User: What surface does the binder cover here? The target is large ribosomal subunit protein uL24 from an Anaerolineae bacterium, and the binder is an antibody Fv with a heavy chain (HC) and a light chain (LC).

Target: MRKIRRNDNVVVISGEHRGLQGQVLRIDTGKDKAVVQGVNLVKVHEKRTRQRDGGIIEREAPVHVSNLAVVCPACGESGRLGVTVTAEGKRVRFCKKCNETIE

Starting Fv: VH: QVQLQQPGAEVVKPGASVRLSCKASGYTFTAGAMNWVKQRPGQGLEWIGNIYPSKGKINHNEKFKSKATLTADTSSSTAYMQLSSLTSDDSAVYYCARNQKGYFNPGYWGQGTTLTVSS VL: DVQMTQSPASLSVSVGETVTITCRASENIGTNLAWYQQKQGKSPQLLVYAADDLAAGVPSRFSGSGSGTQYSLKINSLQSEDFGSYYCQHYFPDRRTFGSGTKLEIK

Predicted complex (target, then binder):
């Protein structure tokens, strides 16, 4: 079970983007990387559309999941997650700082 | 069911402070943030800030950082907002609103306290 | 800060019509967007969260859509109880901004 999932809100805890926060837009499980909204913006060329002028724009490039910590909805702190098994046999994440489950 | 109980009205004088309360029931008080929202008559909604009662983490809209002080008492399941140095611009309805469990958006709202700042 | 541009500011429509309200964010907010309904003299109520998830008890004639910076709330076959004000809201763990609102009035 992967501890960081798409749609989690995360904080960058190490590397050049440390301190930035955003939503996980996608995860590349094969490379242990995630694309996080507003993090690791790089310049790319984009075709002109009716809604946008083309040219050089910024888009999020992947970052390694080891640089990320999930923000807990219950306590608002970012940090390490654990995994536990419910009475029904379902594996769920939990916040190690406040012990609340994170689905 | 989640219930957030607020006093209906408060009348205070300019220059004073007031402490607004929001008593929660029907959920684990420490399981999510409590938000405060301002609405002036005929105006839209304006987020003031929130508090995560479990660890006491507070976030403010920068506009309200010197105006509003947020606290929570877990033993009574009550969130508080103190507004200082009141002026007529502070006359508004103030809502408390609890995040949906597992999410960061307000999901349950109190009925609001109408604050009137009157000389 | 993320700015939310909500349009239109008001609409005058009849029961049975289909309405679309839009919201544009100044930066990519992913699916961190909610819609609220507020009837006159009442507290706001959650309609949609995560851009397109209906809150419990919300009629299926309401739907949310969008991602990134562009979002819409659609009301099919408007009912008399749907008149009121509507607000979009982006939300992050530590900050959020409401749109300016859309007042939906009976024609």
């Amino acid at each position: 079970m992967r501890k960081i999932r798409r749609n989690d809100n995360v904080v960058v805890i190490s590397g050049e983007h440390r301190g930035l926060q955003g939503q996980v837009l996608r995860i590349d499980t094969g490379k242990d990387k995630a694309v996080v909204q507003g993090v690791n913006l790089v310049k790319v060329h984009e075709k002109r559309t009716r809604q946008r002028d083309g040219g050089i724009i910024e888009r999020e490039a992947p970052v390694h999941v080891s640089n990320l910590a999930v923000v807990c909805p219950a306590c608002g702190e970012s940090g390490r997650l654990g995994v536990t098994v419910t009475a029904e046999g379902k594996r769920v994440r939990f916040c190690k700082k406040c012990n609340e489950t994170i689905e | 069911q989640v219930q957030l109980q607020q006093p209906g009205a408060e009348v205070v004088k300019p220059g004073a402070s007031v402490r607004l309360s929001c008593k929660a029931s029907g959920y684990t008080f420490t399981a999510g943030a409590m938000n405060w929202v301002k609405q002036r008559p005929g105006q839209g909604l304006e987020w003031i800030g929130n508090i995560y009662p479990s660890k006491g983490k507070i976030n403010h809209n920068e506009k309200f950082k010197s105006k509003a002080t947020l606290t929570a008492d877990t033993s009574s399941s009550t969130a508080y907002m103190q507004l200082s140095s009141l002026t007529s611009d502070d006359s508004a309805v103030y809502y408390c609103a609890r995040n949906q469990k597992g999410y960061f958006n307000p999901g349950y709202w109190g009925q609001g306290t109408t604050l009137t700042v009157s000389s | 800060d993320v700015q939310m541009t909500q349009s239109p500011a008001s609409l005058s429509v009849s029961v049975g019509e289909t309405v679309t309200i839009t919201c544009r964010a100044s930066e990519n907010i992913g699916t961190n967007l909610a819609w609220y309904q507020q009837k006159q003299g009442k507290s706001p109520q959650l309609l949609v969260y995560a851009a397109d998830d209906l809150a419990a008890g919300v009629p299926s004639r309401f739907s949310g859509s969008g991602s990134g910076t562009q979002y819409s709330l659609k009301i099919n076959s408007l009912q008399s109880e749907d008149f009121g004000s509507y607000y979009c809201q982006h939300y992050f763990p530590d900050r959020r901004t409401f749109g300016s609102g859309t007042k939906l009035e009976i024609k």

Reply: It covers a patch of strands and the loops beside them. The HC meets the target's C72 to G76 loop and K97, the LC meets strand residues Q23 and Q37, and both reach N9 and V71. Numbering is sequential along each chain, and residues without an HC or LC label belong to the target. Every structure and binding outcome here is computed from a model, not measured.

User: HC F104, in CDR-H3, rests against N9, V71, C72 and P73. What does HC F104P do?

Reply: Predicted binding is far weaker, and the variant has no reliable docked arrangement. Proline removes the aromatic ring and constrains the backbone, and either change could be responsible.

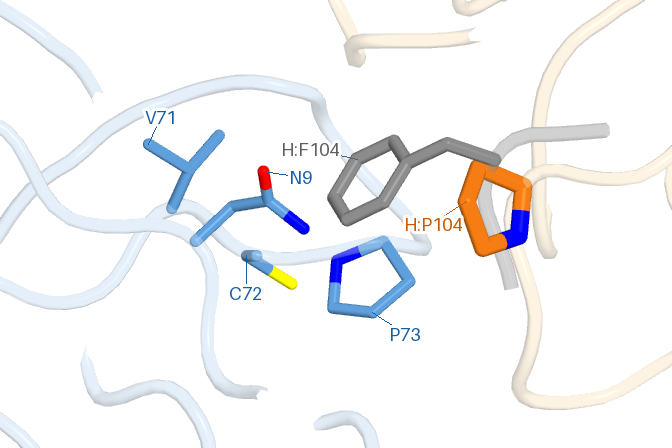
HC F104P overlaid on the earlier pose near N9, V71, C72 and P73, with the old side chain gray, the new one orange and target residues blue. Each close-up shows one of several predicted models, with close polar atoms joined by dashes; the text goes by what most predictions agree on, which may be fewer bonds.

User: HC G32, in CDR-H1, grazes P73 and A74. How about HC G32L?

Reply: It ranks far lower, with no trustworthy pose. The target loop may pass too close to leave room for leucine.

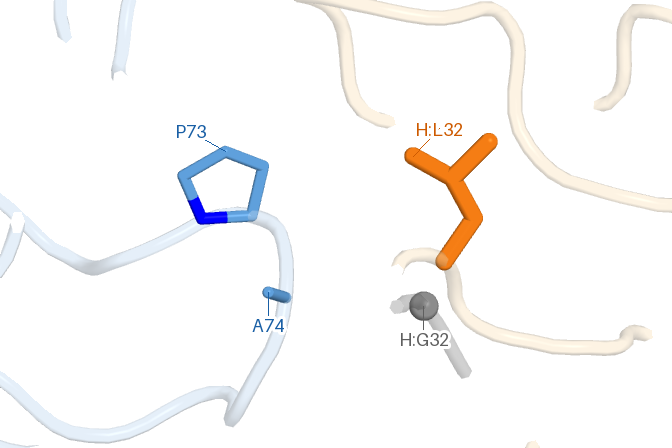
HC G32L beside target P73 and A74.

User: HC Y52, in CDR-H2, lies against C75 and G76. What happens with HC Y52M?

Reply: Predicted affinity is much lower, and the binder's placement is uncertain. A flat ring can cover the exposed backbone around a glycine, which flexible methionine probably does less well.

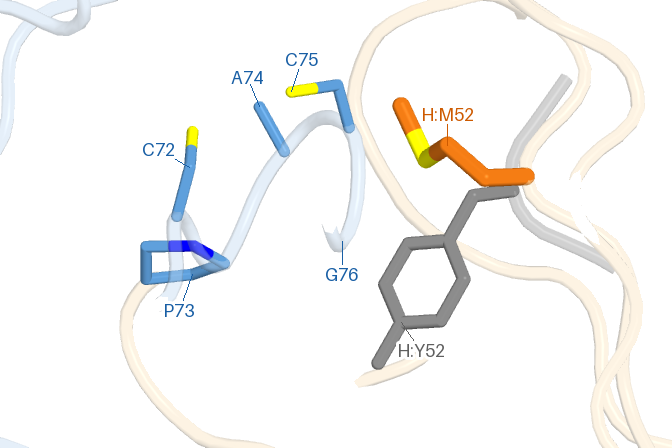
HC Y52M overlaid on the earlier pose, beside target C72 through G76.

User: And HC F104I, in place of the ring touching N9 and V71 to P73?

Reply: It is predicted to destabilize the complex greatly, leaving no dependable pose. Isoleucine is hydrophobic but smaller and branched, so hydrophobicity alone seems insufficient here.

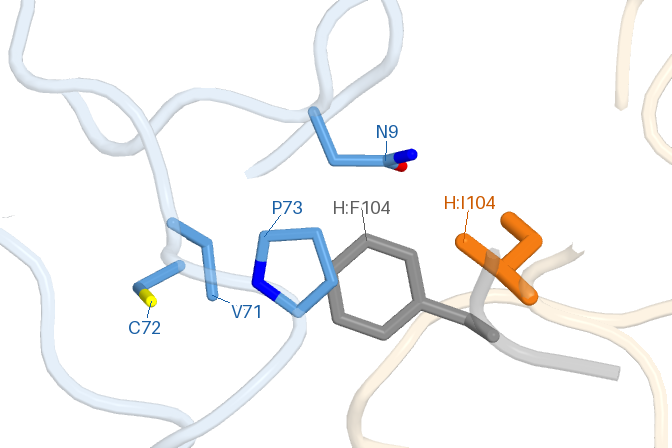
HC F104I overlaid on the earlier pose, near target N9, V71, C72 and P73.

User: LC T31, in CDR-L1, hydrogen bonds to Q23, both through a backbone interaction and through its side chain. What about LC T31S?

Reply: Predicted binding is essentially unchanged, so the starting design remains the running best. Serine keeps a hydrogen bond to Q23, the backbone bond goes, and HC Y52 picks up A74. Threonine's methyl group appears dispensable.

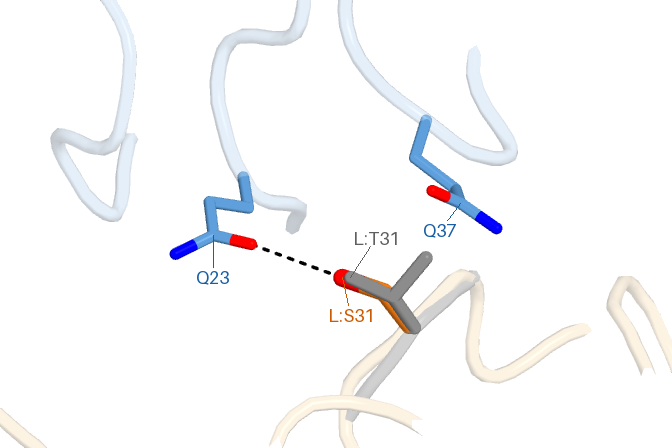
LC T31S near target Q23 and Q37, with the old binder overlaid on the new pose.

User: HC A33, in CDR-H1, only brushes P73. How does HC A33N fare?

Reply: Predicted binding is sharply reduced, and no convincing pose emerges. A larger, polar side chain may crowd the target loop or disturb the antibody's own packing.

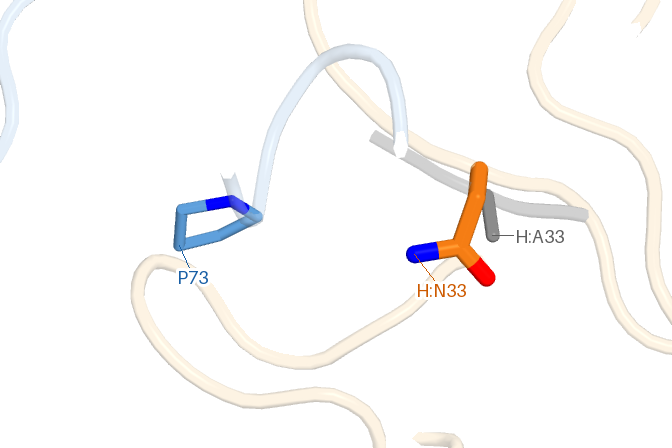
HC A33N overlaid on the earlier pose, near target P73.

User: HC Y103, in CDR-H3, also brushes P73. What does HC Y103K do?

Reply: Predicted binding is stronger, and this variant becomes the running best. Lysine makes the same marginal contact with P73, so the contacts don't explain the gain.

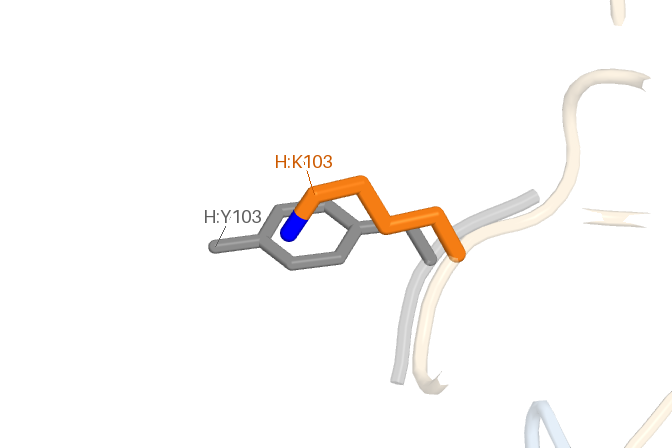
HC Y103K, with no target residue close enough to be drawn.

User: On that background, what if HC Y52D replaces the ring lying on C75 and G76?

Reply: It ranks far below the running best and cannot be placed with confidence. Aspartate is short and charged, but uncharged methionine also fares badly, so loss of the ring is the likelier common cause.

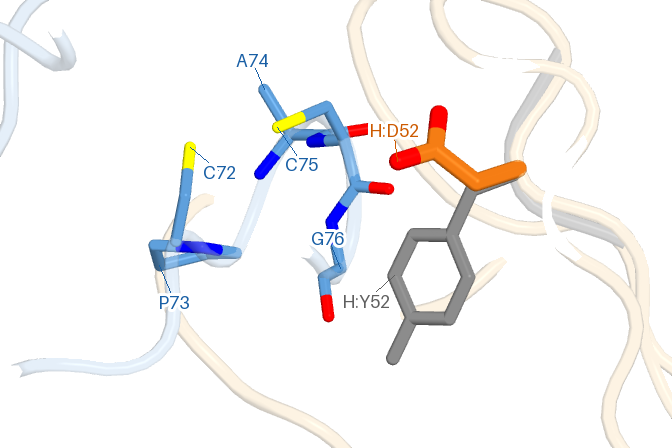
HC Y52D overlaid on the earlier pose, beside target C72 through G76.

User: What about HC F104L, at the contact with N9, V71, C72 and P73?

Reply: Predicted affinity is again much lower, without a reliable pose. Leucine branches differently from isoleucine yet shares its outcome, suggesting that the site needs phenylalanine's size or flat face.

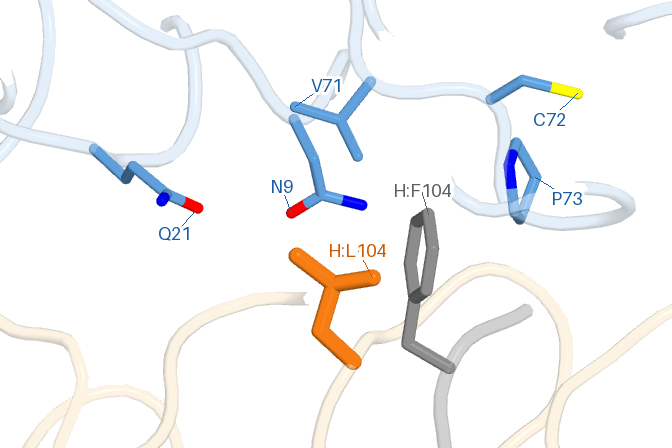
HC F104L among target N9, Q21, V71, C72 and P73.

User: LC G30, in CDR-L1, makes faint contact with Q23 and Q37. How does LC G30F compare?

Reply: Predicted binding is reduced. The ring settles against L25 and Q37, and HC G32 gains a backbone bond to A74. However, LC T31 loses both bonds to Q23, and LC N28 stops packing against Q37. The bulk probably displaces CDR-L1, costing more than the new contacts return.

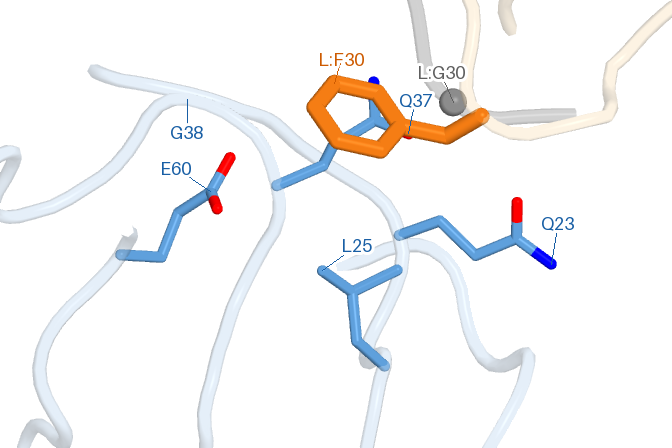
LC G30F near target Q23, L25, Q37, G38 and E60.

User: LC F92, in CDR-L3, has no consistent contact with the target. What happens with LC F92S?

Reply: It is predicted to stabilize the complex and joins HC Y103K in the running best. Serine makes no lasting contact either, but HC G32 gains a backbone-to-backbone hydrogen bond with A74, and LC P93 now reaches Q21. The effect looks indirect, perhaps because removing the ring lets the antibody seat differently.

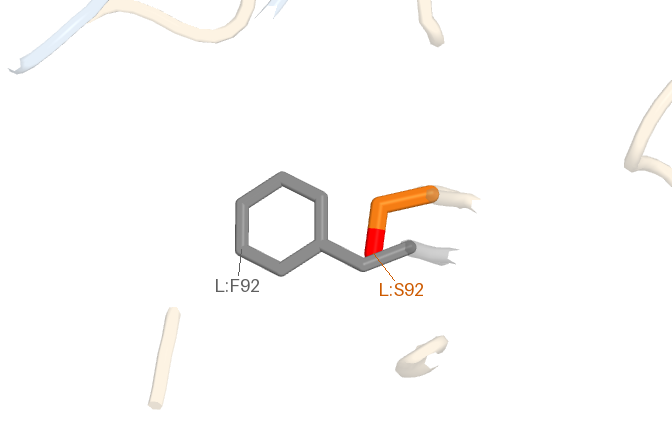
LC F92S, with no target residue near enough to be shown.

User: HC G102, in CDR-H3, just grazes P73. How about HC G102R?

Reply: It ranks lower. Arginine packs against the target's E103 and forms a salt bridge with it, so the new contacts don't account for the decline. CDR-H3 may depend on glycine's flexibility, and an exposed ion pair often contributes little.

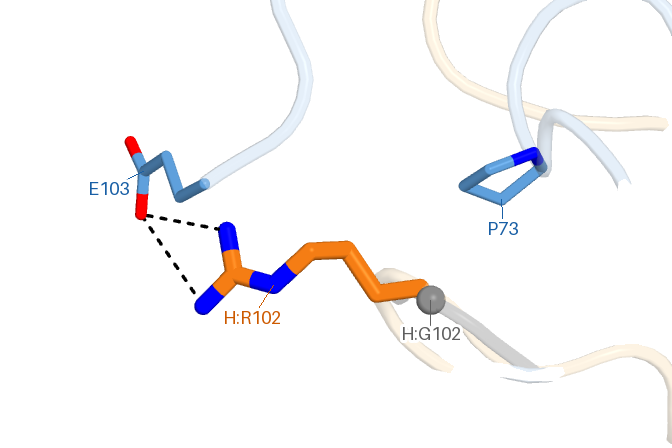
HC G102R near target P73 and E103, with the old binder overlaid on the new pose.

User: LC D94, in CDR-L3, hydrogen bonds to Q21. What does LC D94Y do?

Reply: Predicted affinity is about the same, and the mutation is not kept. Tyrosine trades the bond for packing against Q21 and V71, while HC Y52 gains A74 and LC P93 loses Q21. These changes may roughly cancel.

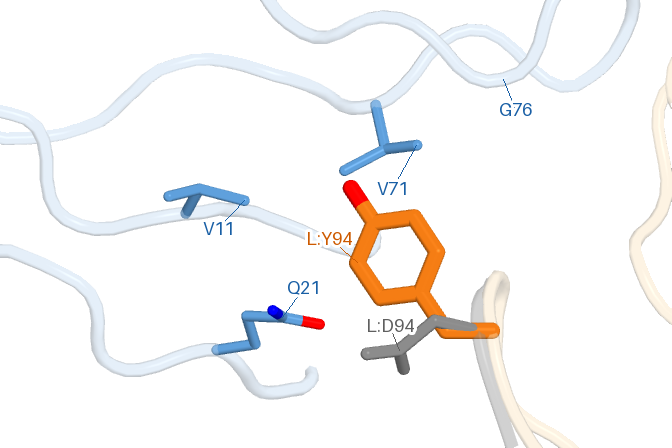
LC D94Y near target V11, Q21, V71 and G76.

User: And LC D94N, which removes the charge from that same partner of Q21?

Reply: It ranks about level with the running best, so aspartate stays. Asparagine only skims Q21, and LC P93 again loses its contact there. Taken with tyrosine, this suggests that neither the charge nor the hydrogen bond matters much.

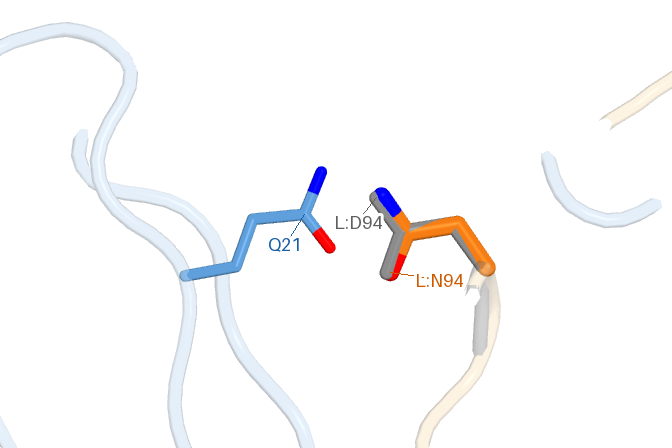
LC D94N beside target Q21.

User: LC N32, in CDR-L1, hydrogen bonds to N9 and Q23 and also packs against Q23. What about LC N32Q?

Reply: Predicted binding is improved, so it is added to the running best. Glutamine keeps the N9 bond and the Q23 packing but gives up the bond to Q23. Its extra methylene may let the amide meet N9 at a better angle, though the contacts alone don't show why it wins.

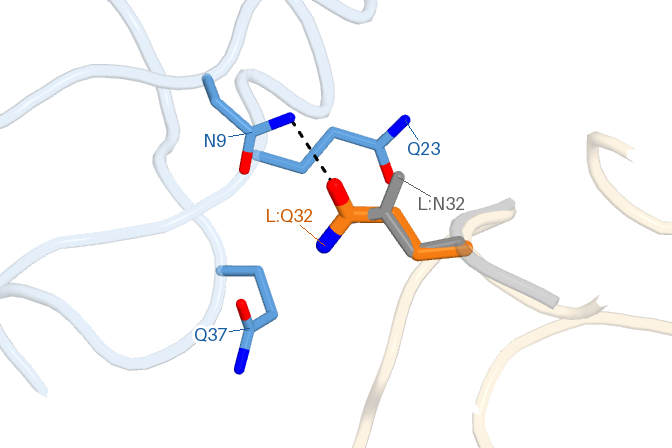
LC N32Q among target N9, Q23 and Q37.

User: With LC Q32 bonded to N9 and lying against Q23, how does LC Q32E fare?

Reply: Predicted binding is weaker, so glutamine stays. Glutamate has nearly the same shape and makes the same contacts, which points to its charge. Partly burying a carboxylate among neutral amides probably costs more than its hydrogen bond repays.

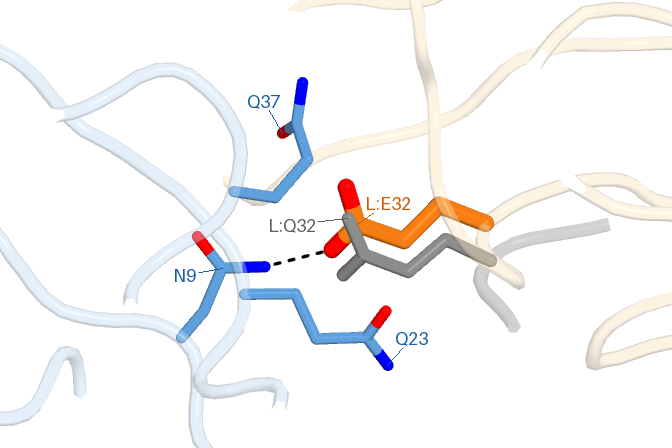
LC Q32E among target N9, Q23 and Q37.

User: HC F104 still touches N9, V71, C72 and P73. What happens with HC F104G?

Reply: It is predicted to destabilize the complex severely, and the pose is unreliable. Glycine presumably leaves the ring's space empty and may loosen CDR-H3 as well.

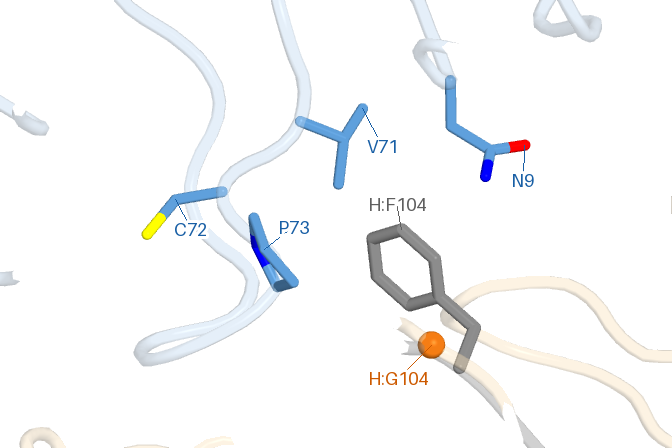
HC F104G near target N9, V71, C72 and P73.

User: And HC F104S, against those same target residues?

Reply: It ranks far lower. Serine retains only a glancing contact with N9. HC Y52 gains A74, and LC P93 loses Q21. A small hydroxyl evidently cannot replace a broad ring on this largely nonpolar patch.

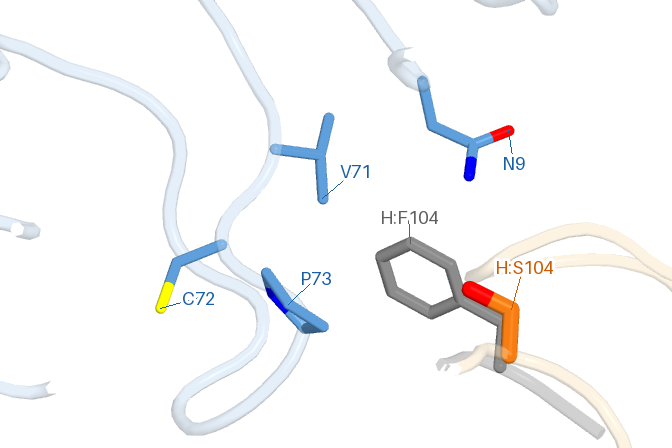
HC F104S near target N9, V71, C72 and P73.

User: Which design is best overall?

Reply: The one carrying HC Y103K, LC F92S and LC N32Q. Its predicted binding is far stronger than the starting design's, and its interface is modelled with confidence.

Final Fv: VH: QVQLQQPGAEVVKPGASVRLSCKASGYTFTAGAMNWVKQRPGQGLEWIGNIYPSKGKINHNEKFKSKATLTADTSSSTAYMQLSSLTSDDSAVYYCARNQKGKFNPGYWGQGTTLTVSS VL: DVQMTQSPASLSVSVGETVTITCRASENIGTQLAWYQQKQGKSPQLLVYAADDLAAGVPSRFSGSGSGTQYSLKINSLQSEDFGSYYCQHYSPDRRTFGSGTKLEIK

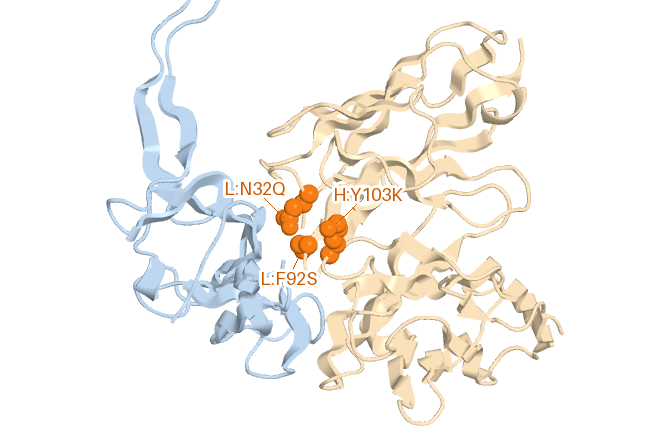
The whole final complex, with the target pale blue, the binder pale orange and side chains that differ from the start as orange spheres.

User: So what does this target want from a binder?

Reply: The predictions favor aromatic rings on either side of its cysteine-containing loop: HC F104 against N9 and V71 to P73, and HC Y52 over C75 and G76. Every replacement tried at either position ranks far lower, though none is aromatic. HC S54, K55 and K57 extend the modelled contact across C75 to E77 and K97, but remain untested.

Near P73 and A74, the predictions favor keeping HC G32, A33 and G102 small. On the strands, they favor a neutral glutamine at LC 32 facing N9 and Q23, threonine or serine at LC 31 bonding to Q23, and glycine at LC 30. LC 94 tolerates varied side chains. Just off the contact surface, lysine at HC 103 and serine at LC 92 are preferred to the original rings, probably for indirect reasons.

They argue against removing the rings at HC 52 and 104, placing a negative charge at LC 32, or adding bulk at the small positions, even when that brings new packing or a salt bridge.